# Design review: an antibody Fv against a staphylococcal DUF2187 protein

The target was a DUF2187 domain-containing protein from Staphylococcus, or possibly one domain of it. The site consisted mostly of strands and loops, with a tryptophan and a tyrosine contributed by helical structure.

Target sequence: MKIRDLNIDDYVIVYDIGKGENSEGMTVVGRVIDLIFNDENTNFAEINSMGNLYTITDNNYFDLWSNYIESKT

Starting Fv: VH: QVQLVQSGAEVKKPGSSVKVSCKASGYIFNNPYMHWVRQAPGQGLEWMGEINSQSGNTDYNQRFKGRVTITADESTSTAYMELSSLRSEDTAVYYCARYVLIGNKPSMIWGQGTLVTVSS VL: DIVMTQTPLSLSVTPGQPASISCRSSQSLLKGKNVILLHWYLQKPGQSPQLLIYEASYRASGVPDRFSGSGSGTDFTLKISRVEAEDVGVYYCMQAVEYPHTFGQGTKLEIK

All structures and binding outcomes described here were predicted in silico, and none was measured. Numbering runs sequentially along each chain and follows no antibody scheme.

In the starting model, heavy-chain Leu101 lay against target Tyr11, Val29 and Trp65, while heavy-chain Tyr99 and Pro106 met target Met50. The light chain covered target Ile33, Asn48, Gly51 and Leu53, and formed salt bridges with target Arg31 and Asp34.

## 1. Heavy-chain 31 and light-chain 55

Mutating heavy-chain Asn31 to Gln and light-chain Glu55 to Arg lowered computed binding, so the starting design remained the current lead. Light-chain Glu55, in CDR-L2, had formed a salt bridge with target Arg31 and a hydrogen bond with target Asn48, whereas heavy-chain Asn31 only grazed the target. The variant could not be placed reliably. Repulsion between the two arginines was a plausible cause, although the mutations were not separated.

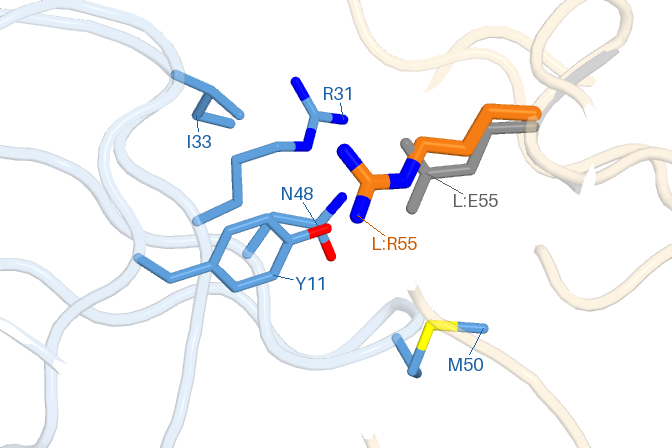
Light-chain Glu55 to Arg, overlaid on the earlier pose near target Arg31 and Asn48, with the old side chain gray, the new one orange and target residues blue. In every panel, a dashed line is a polar contact in that particular model; the text follows the consensus of the predictions, so the two can differ.

## 2. Heavy-chain 30, light-chain 54 and 97

A variant combining heavy-chain Asn30 to Val, light-chain Tyr54 to Leu and light-chain Val97 to Leu scored above the start and became the current lead. Heavy-chain Val30, in CDR-H1, stayed against target Val29, a suitably nonpolar partner, though their backbone hydrogen bond was absent from this model. Light-chain Leu54, in the framework, rested on target Met50, and light-chain Leu97 made no lasting contact. No single mutation could be credited.

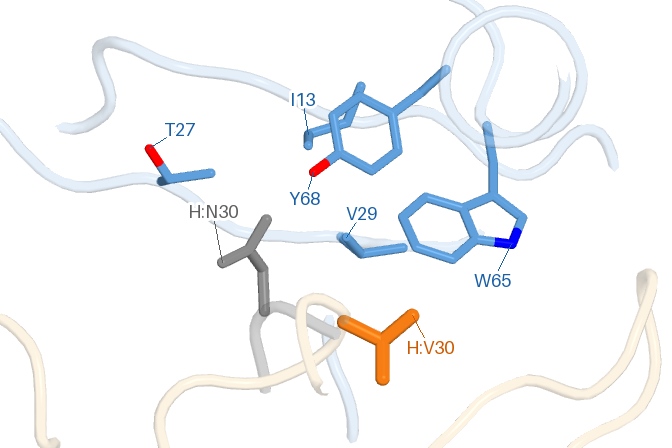
Heavy-chain Asn30 to Val, beside target Thr27, Val29 and Trp65.

## 3. Heavy-chain 103 and light-chain 37

With heavy-chain Gly103 to Tyr and light-chain Leu37 to Phe, the modelled interface deteriorated sharply, and neither mutation was kept. Heavy-chain Gly103, in CDR-H3, had brushed target Trp65, and light-chain Leu37, in CDR-L1, had sat against target Gly51. No dependable pose emerged. Either aromatic ring may have been too bulky, or CDR-H3 may have needed glycine's flexibility.

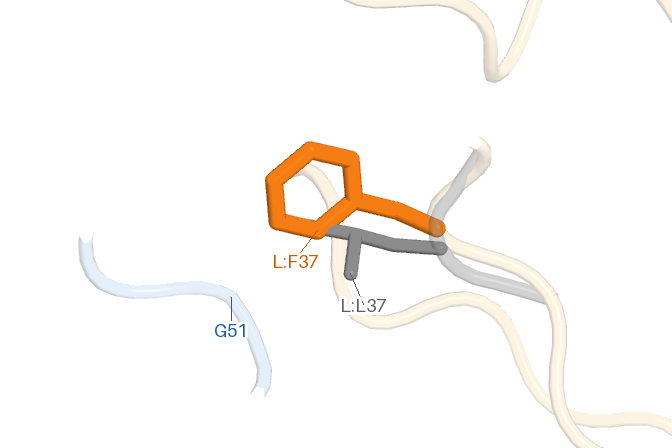
Light-chain Leu37 to Phe, opposite target Gly51.

## 4. Heavy-chain 52

Heavy-chain Asn52 to Asp left computed binding about level and was not carried forward. Both side chains at this CDR-H2 position only skimmed target Met26, so the added charge probably had little to act on. A hydrogen bond appeared between light-chain Tyr58 and target Arg31 without evident benefit.

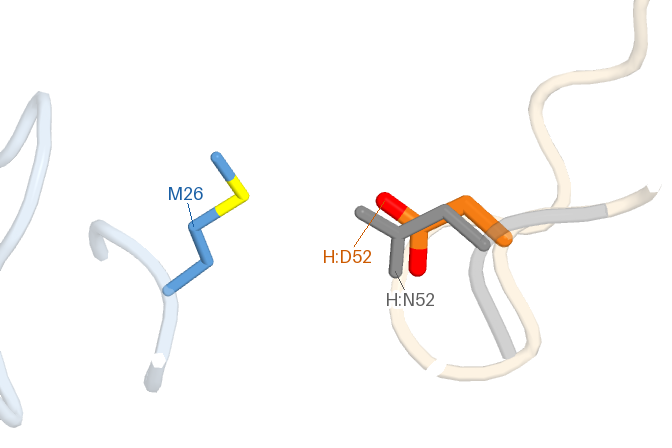
Heavy-chain Asn52 to Asp, near target Met26.

## 5. Heavy-chain 104 and light-chain 35

The pairing of heavy-chain Asn104 to Val with light-chain Val35 to His scored far below the current lead and was dropped. Heavy-chain Asn104 had leaned on target Tyr11, and light-chain Val35 on target Asn48. The variant's placement was too uncertain to show whether the lost amide in CDR-H3 or the added ring in CDR-L1 mattered more.

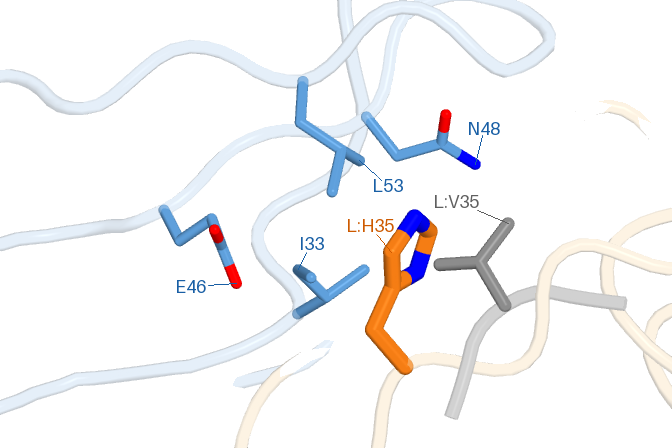
Light-chain Val35 to His, among target Ile33, Glu46, Asn48 and Leu53.

## 6. Heavy-chain 101 and light-chain 99

Heavy-chain Leu101 to Phe, together with light-chain Tyr99 to Lys, outperformed the current lead in silico, and both were adopted. Heavy-chain Phe101 met the same target residues as leucine had: Tyr11, Val29 and Trp65. A larger, flat ring may fill this aromatic, hydrophobic patch more fully. Light-chain position 99, in CDR-L3, had no stable target contact before or after, though an indirect contribution could not be excluded.

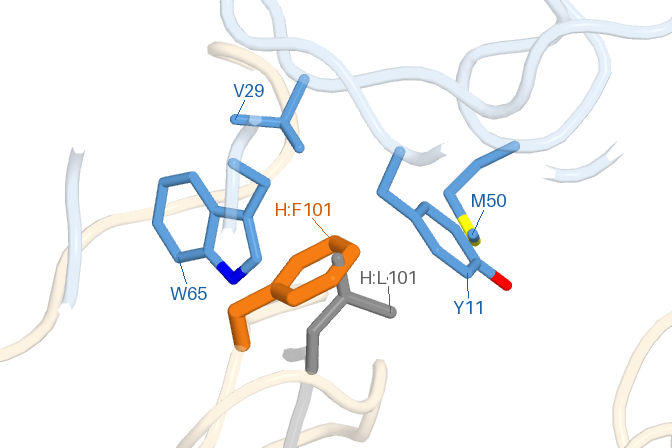
Heavy-chain Leu101 to Phe, with target Tyr11, Val29, Met50 and Trp65.

## 7. Light-chain 35

On its own, light-chain Val35 to His sent computed binding steeply down, so valine stayed. It had nestled against target Ile33 and Asn48, and the histidine variant yielded no trustworthy pose. This spot appeared to suit a compact nonpolar side chain over a larger polar ring. The histidine could therefore have accounted for variant 5, leaving the effect of heavy-chain Asn104 to Val unknown.

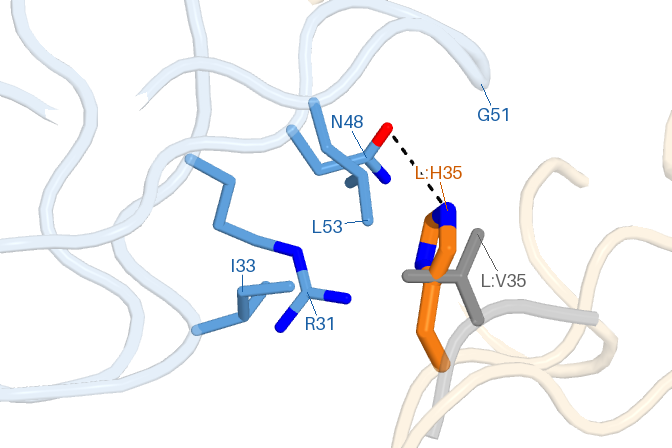
Light-chain Val35 to His, near target Arg31, Ile33 and Asn48.

## 8. Light-chain 54

The reversion of light-chain Leu54 to Tyr improved the modelled interface and was carried forward. Tyrosine kept the contact with target Met50 and added a hydrogen bond to target Tyr11, which leucine's side chain cannot make. Heavy-chain Pro32 and Pro106 also gained contacts with target Met26 and Met50, respectively. Variant 2 may thus have advanced despite its leucine at this position.

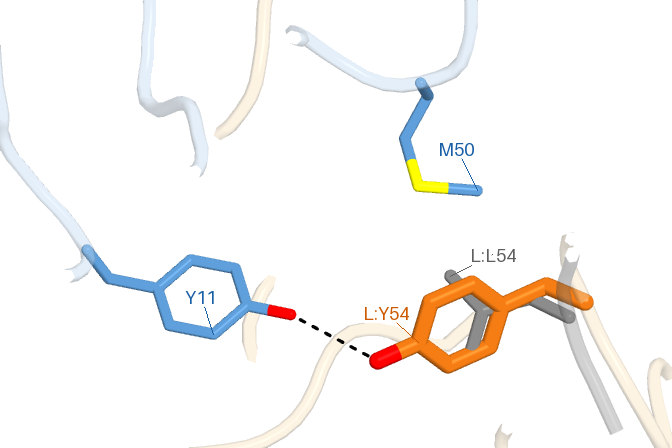
Light-chain Leu54 to Tyr, beside target Tyr11 and Met50.

## 9. Heavy-chain 30 and 101, light-chain 55

Combining heavy-chain Val30 to Leu, heavy-chain Phe101 to Ile and light-chain Glu55 to Gln was expected to hurt binding greatly, and the current lead stood. Neutral light-chain Gln55 kept the hydrogen bond to target Asn48 but lost the salt bridge to target Arg31. The bridge from light-chain Lys33 to target Asp34 also disappeared.

Heavy-chain Ile101 retained phenylalanine's three partners, and heavy-chain Leu30 touched more of the target than valine had. Lost charge pairing or lost aromatic surface may have outweighed that extra contact, but the effects were confounded.

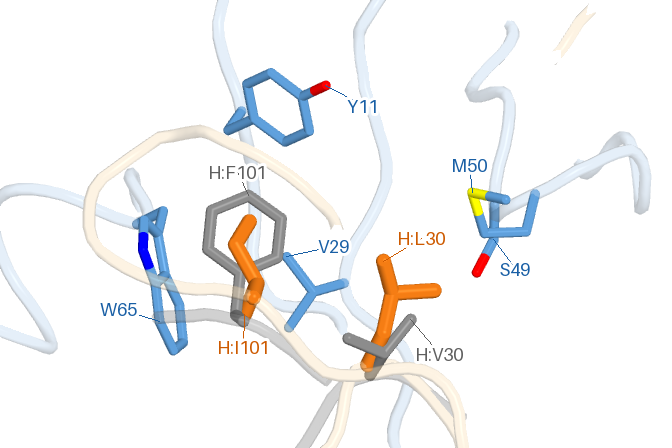
Heavy-chain Val30 to Leu and Phe101 to Ile, with target Tyr11, Val29, Ser49, Met50 and Trp65.

## 10. Heavy-chain 30, light-chain 37 and 58

The variant carrying heavy-chain Val30 to Asn, light-chain Leu37 to Ala and light-chain Tyr58 to Arg underperformed badly in silico and was set aside. Light-chain Ala37 no longer reached target Gly51. Light-chain Arg58 gained a salt bridge with target Asp9 but lay close to the like charge of target Arg31. Either change could have been costly, while heavy-chain Asn30 preserved the backbone hydrogen bond with target Val29.

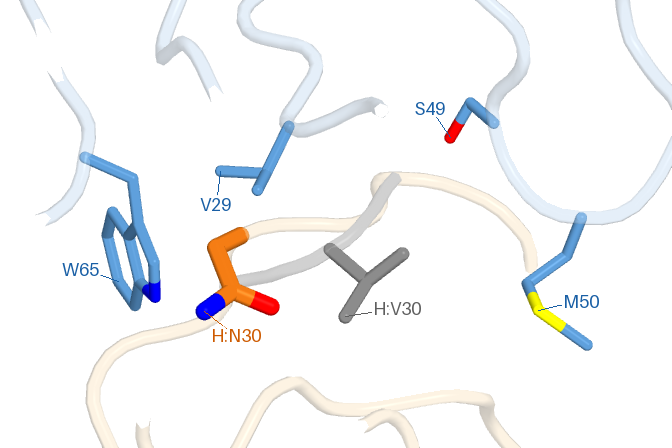
Heavy-chain Val30 to Asn, near target Val29, Ser49 and Met50.

## 11. Heavy-chain 54 and 106

After heavy-chain Gln54 to Pro and heavy-chain Pro106 to Asn, computed binding went up, and this variant became the current lead. Heavy-chain Pro54, in CDR-H2, maintained the contact with target Met26. Heavy-chain Asn106, in CDR-H3, kept target Met50 but gave up target Tyr11.

Nearby, the hydrogen bond to target Trp65 passed from heavy-chain Gly103 to Asn104, and heavy-chain Val30 and Tyr33 settled against target Val29 and Asn52, respectively. Because proline restricts the backbone, altered loop shapes may explain a gain that the mutated residues' own contacts did not.

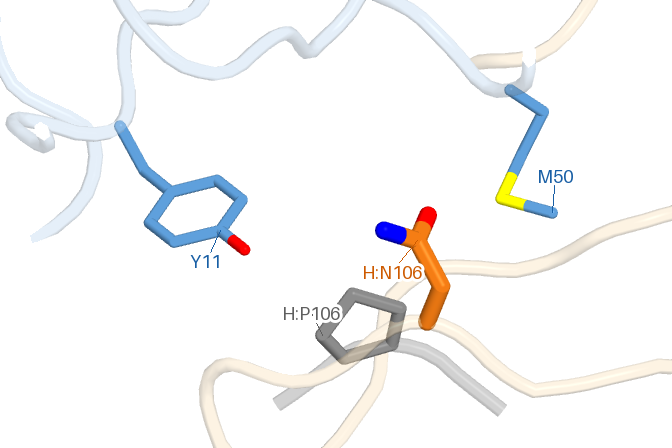
Heavy-chain Pro106 to Asn, next to target Tyr11 and Met50.

## 12. Heavy-chain 30 and 106, light-chain 37

Heavy-chain Val30 to Asn, heavy-chain Asn106 to Pro and light-chain Leu37 to Ala together scored far below the current lead, and none was retained. The two heavy-chain positions kept their respective contacts with target Val29 and Met50, but light-chain Ala37 again lost target Gly51. Glycine leaves its backbone exposed, and leucine may have the length needed to cover it. That remained an inference, since both alanine variants also carried heavy-chain Asn30.

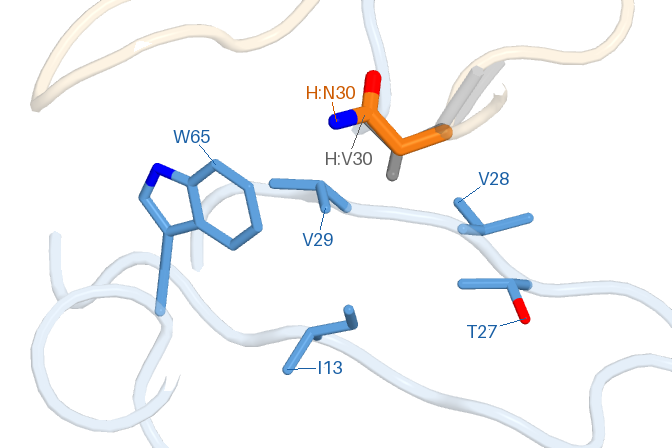
Heavy-chain Val30 to Asn, alongside target Thr27, Val28 and Val29.

## 13. Heavy-chain 28

Heavy-chain Ile28 to Lys underperformed in silico, so isoleucine was kept. This CDR-H1 residue had made only glancing contact with target Tyr68, and lysine found no steady partner. The contact between heavy-chain Pro54 and target Met26 was also lost. These small differences did not clearly explain the decline.

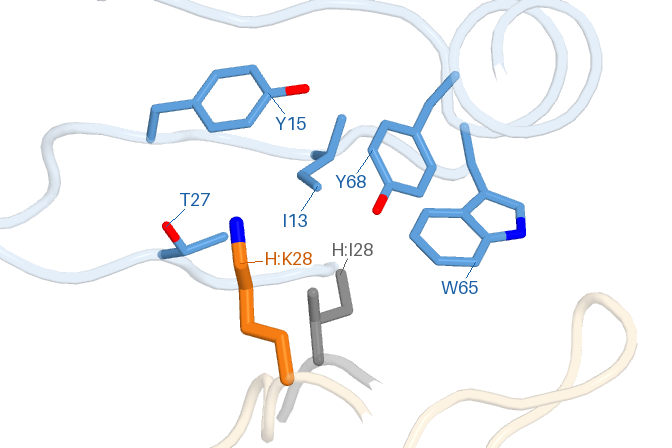
Heavy-chain Ile28 to Lys, near target Tyr15, Trp65 and Tyr68.

## 14. Light-chain 54

Changing light-chain Tyr54 to Leu made the modelled interface deteriorate severely, and tyrosine remained. Leucine still touched target Met50, but heavy-chain Tyr33, Asn104 and Asn106 lost their respective contacts with target Asn52, Trp65 and Met50. New heavy-chain hydrogen bonds to target Tyr11 and Trp65 apparently did not compensate.

The result agreed with variant 8, although the current lead lacked the tyrosine's hydrogen bond to target Tyr11. The ring's shape and its support of neighbouring loops may therefore matter more than that bond.

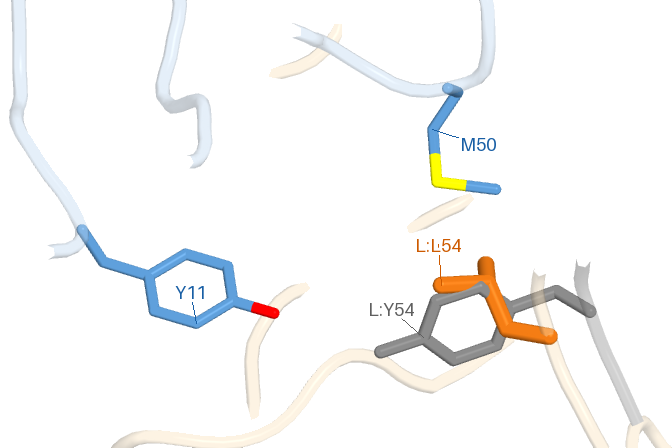
Light-chain Tyr54 to Leu, beside target Tyr11 and Met50.

## 15. Light-chain 58

Light-chain Tyr58 to Gln scored about even with the current lead and was not adopted. Glutamine lost the hydrogen bond to target Arg31. Meanwhile, heavy-chain Phe29 gained contacts with target Ile13, Trp65 and Tyr68 as heavy-chain Val30 let go of target Val29. Either the tyrosine's bond contributed little or these shifts offset one another.

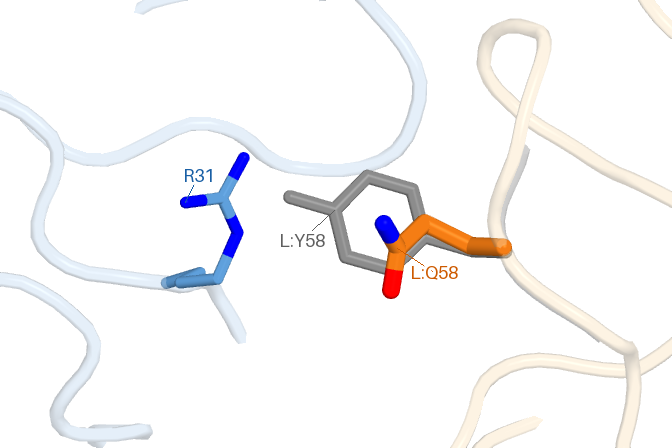
Light-chain Tyr58 to Gln, near target Arg31.

## The resulting design and the target's preferences

Variant 11 was the best design overall, scoring far above the start with a confidently predicted interface. It carried heavy-chain Asn30 to Val, Gln54 to Pro, Leu101 to Phe and Pro106 to Asn, plus light-chain Val97 to Leu and Tyr99 to Lys.

Final Fv: VH: QVQLVQSGAEVKKPGSSVKVSCKASGYIFVNPYMHWVRQAPGQGLEWMGEINSPSGNTDYNQRFKGRVTITADESTSTAYMELSSLRSEDTAVYYCARYVFIGNKNSMIWGQGTLVTVSS VL: DIVMTQTPLSLSVTPGQPASISCRSSQSLLKGKNVILLHWYLQKPGQSPQLLIYEASYRASGVPDRFSGSGSGTDFTLKISRVEAEDVGVYYCMQALEKPHTFGQGTKLEIK

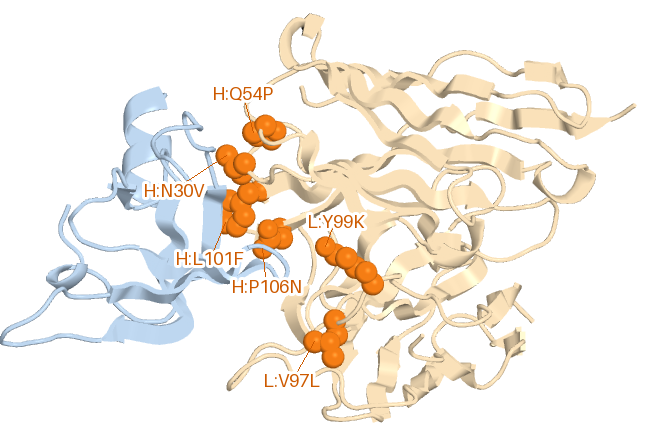
The final complex, with the target pale blue, the binder pale orange and side chains that differ from the start shown as orange spheres.

The predictions favored nonpolar and aromatic coverage of this site, supported by a salt bridge. Single mutations gave the firmest evidence, preferring tyrosine to leucine at light-chain 54, beside target Met50, and compact valine to histidine at light-chain 35, beside target Asn48.

Combined mutations suggested phenylalanine at heavy-chain 101 for target Tyr11, Val29 and Trp65, an acidic side chain at light-chain 55 for target Arg31, and leucine at light-chain 37 over target Gly51. Heavy-chain Val30, Pro54 and Asn106, facing target Val29, Met26 and Met50, were likewise favored only in combination. Heavy-chain 52 tolerated aspartate, and light-chain 58 tolerated glutamine.

The predictions argued against histidine at light-chain 35, leucine at light-chain 54 and lysine at heavy-chain 28. More tentatively, they disfavored positive charge near target Arg31 and either shrinking or enlarging the side chain over target Gly51.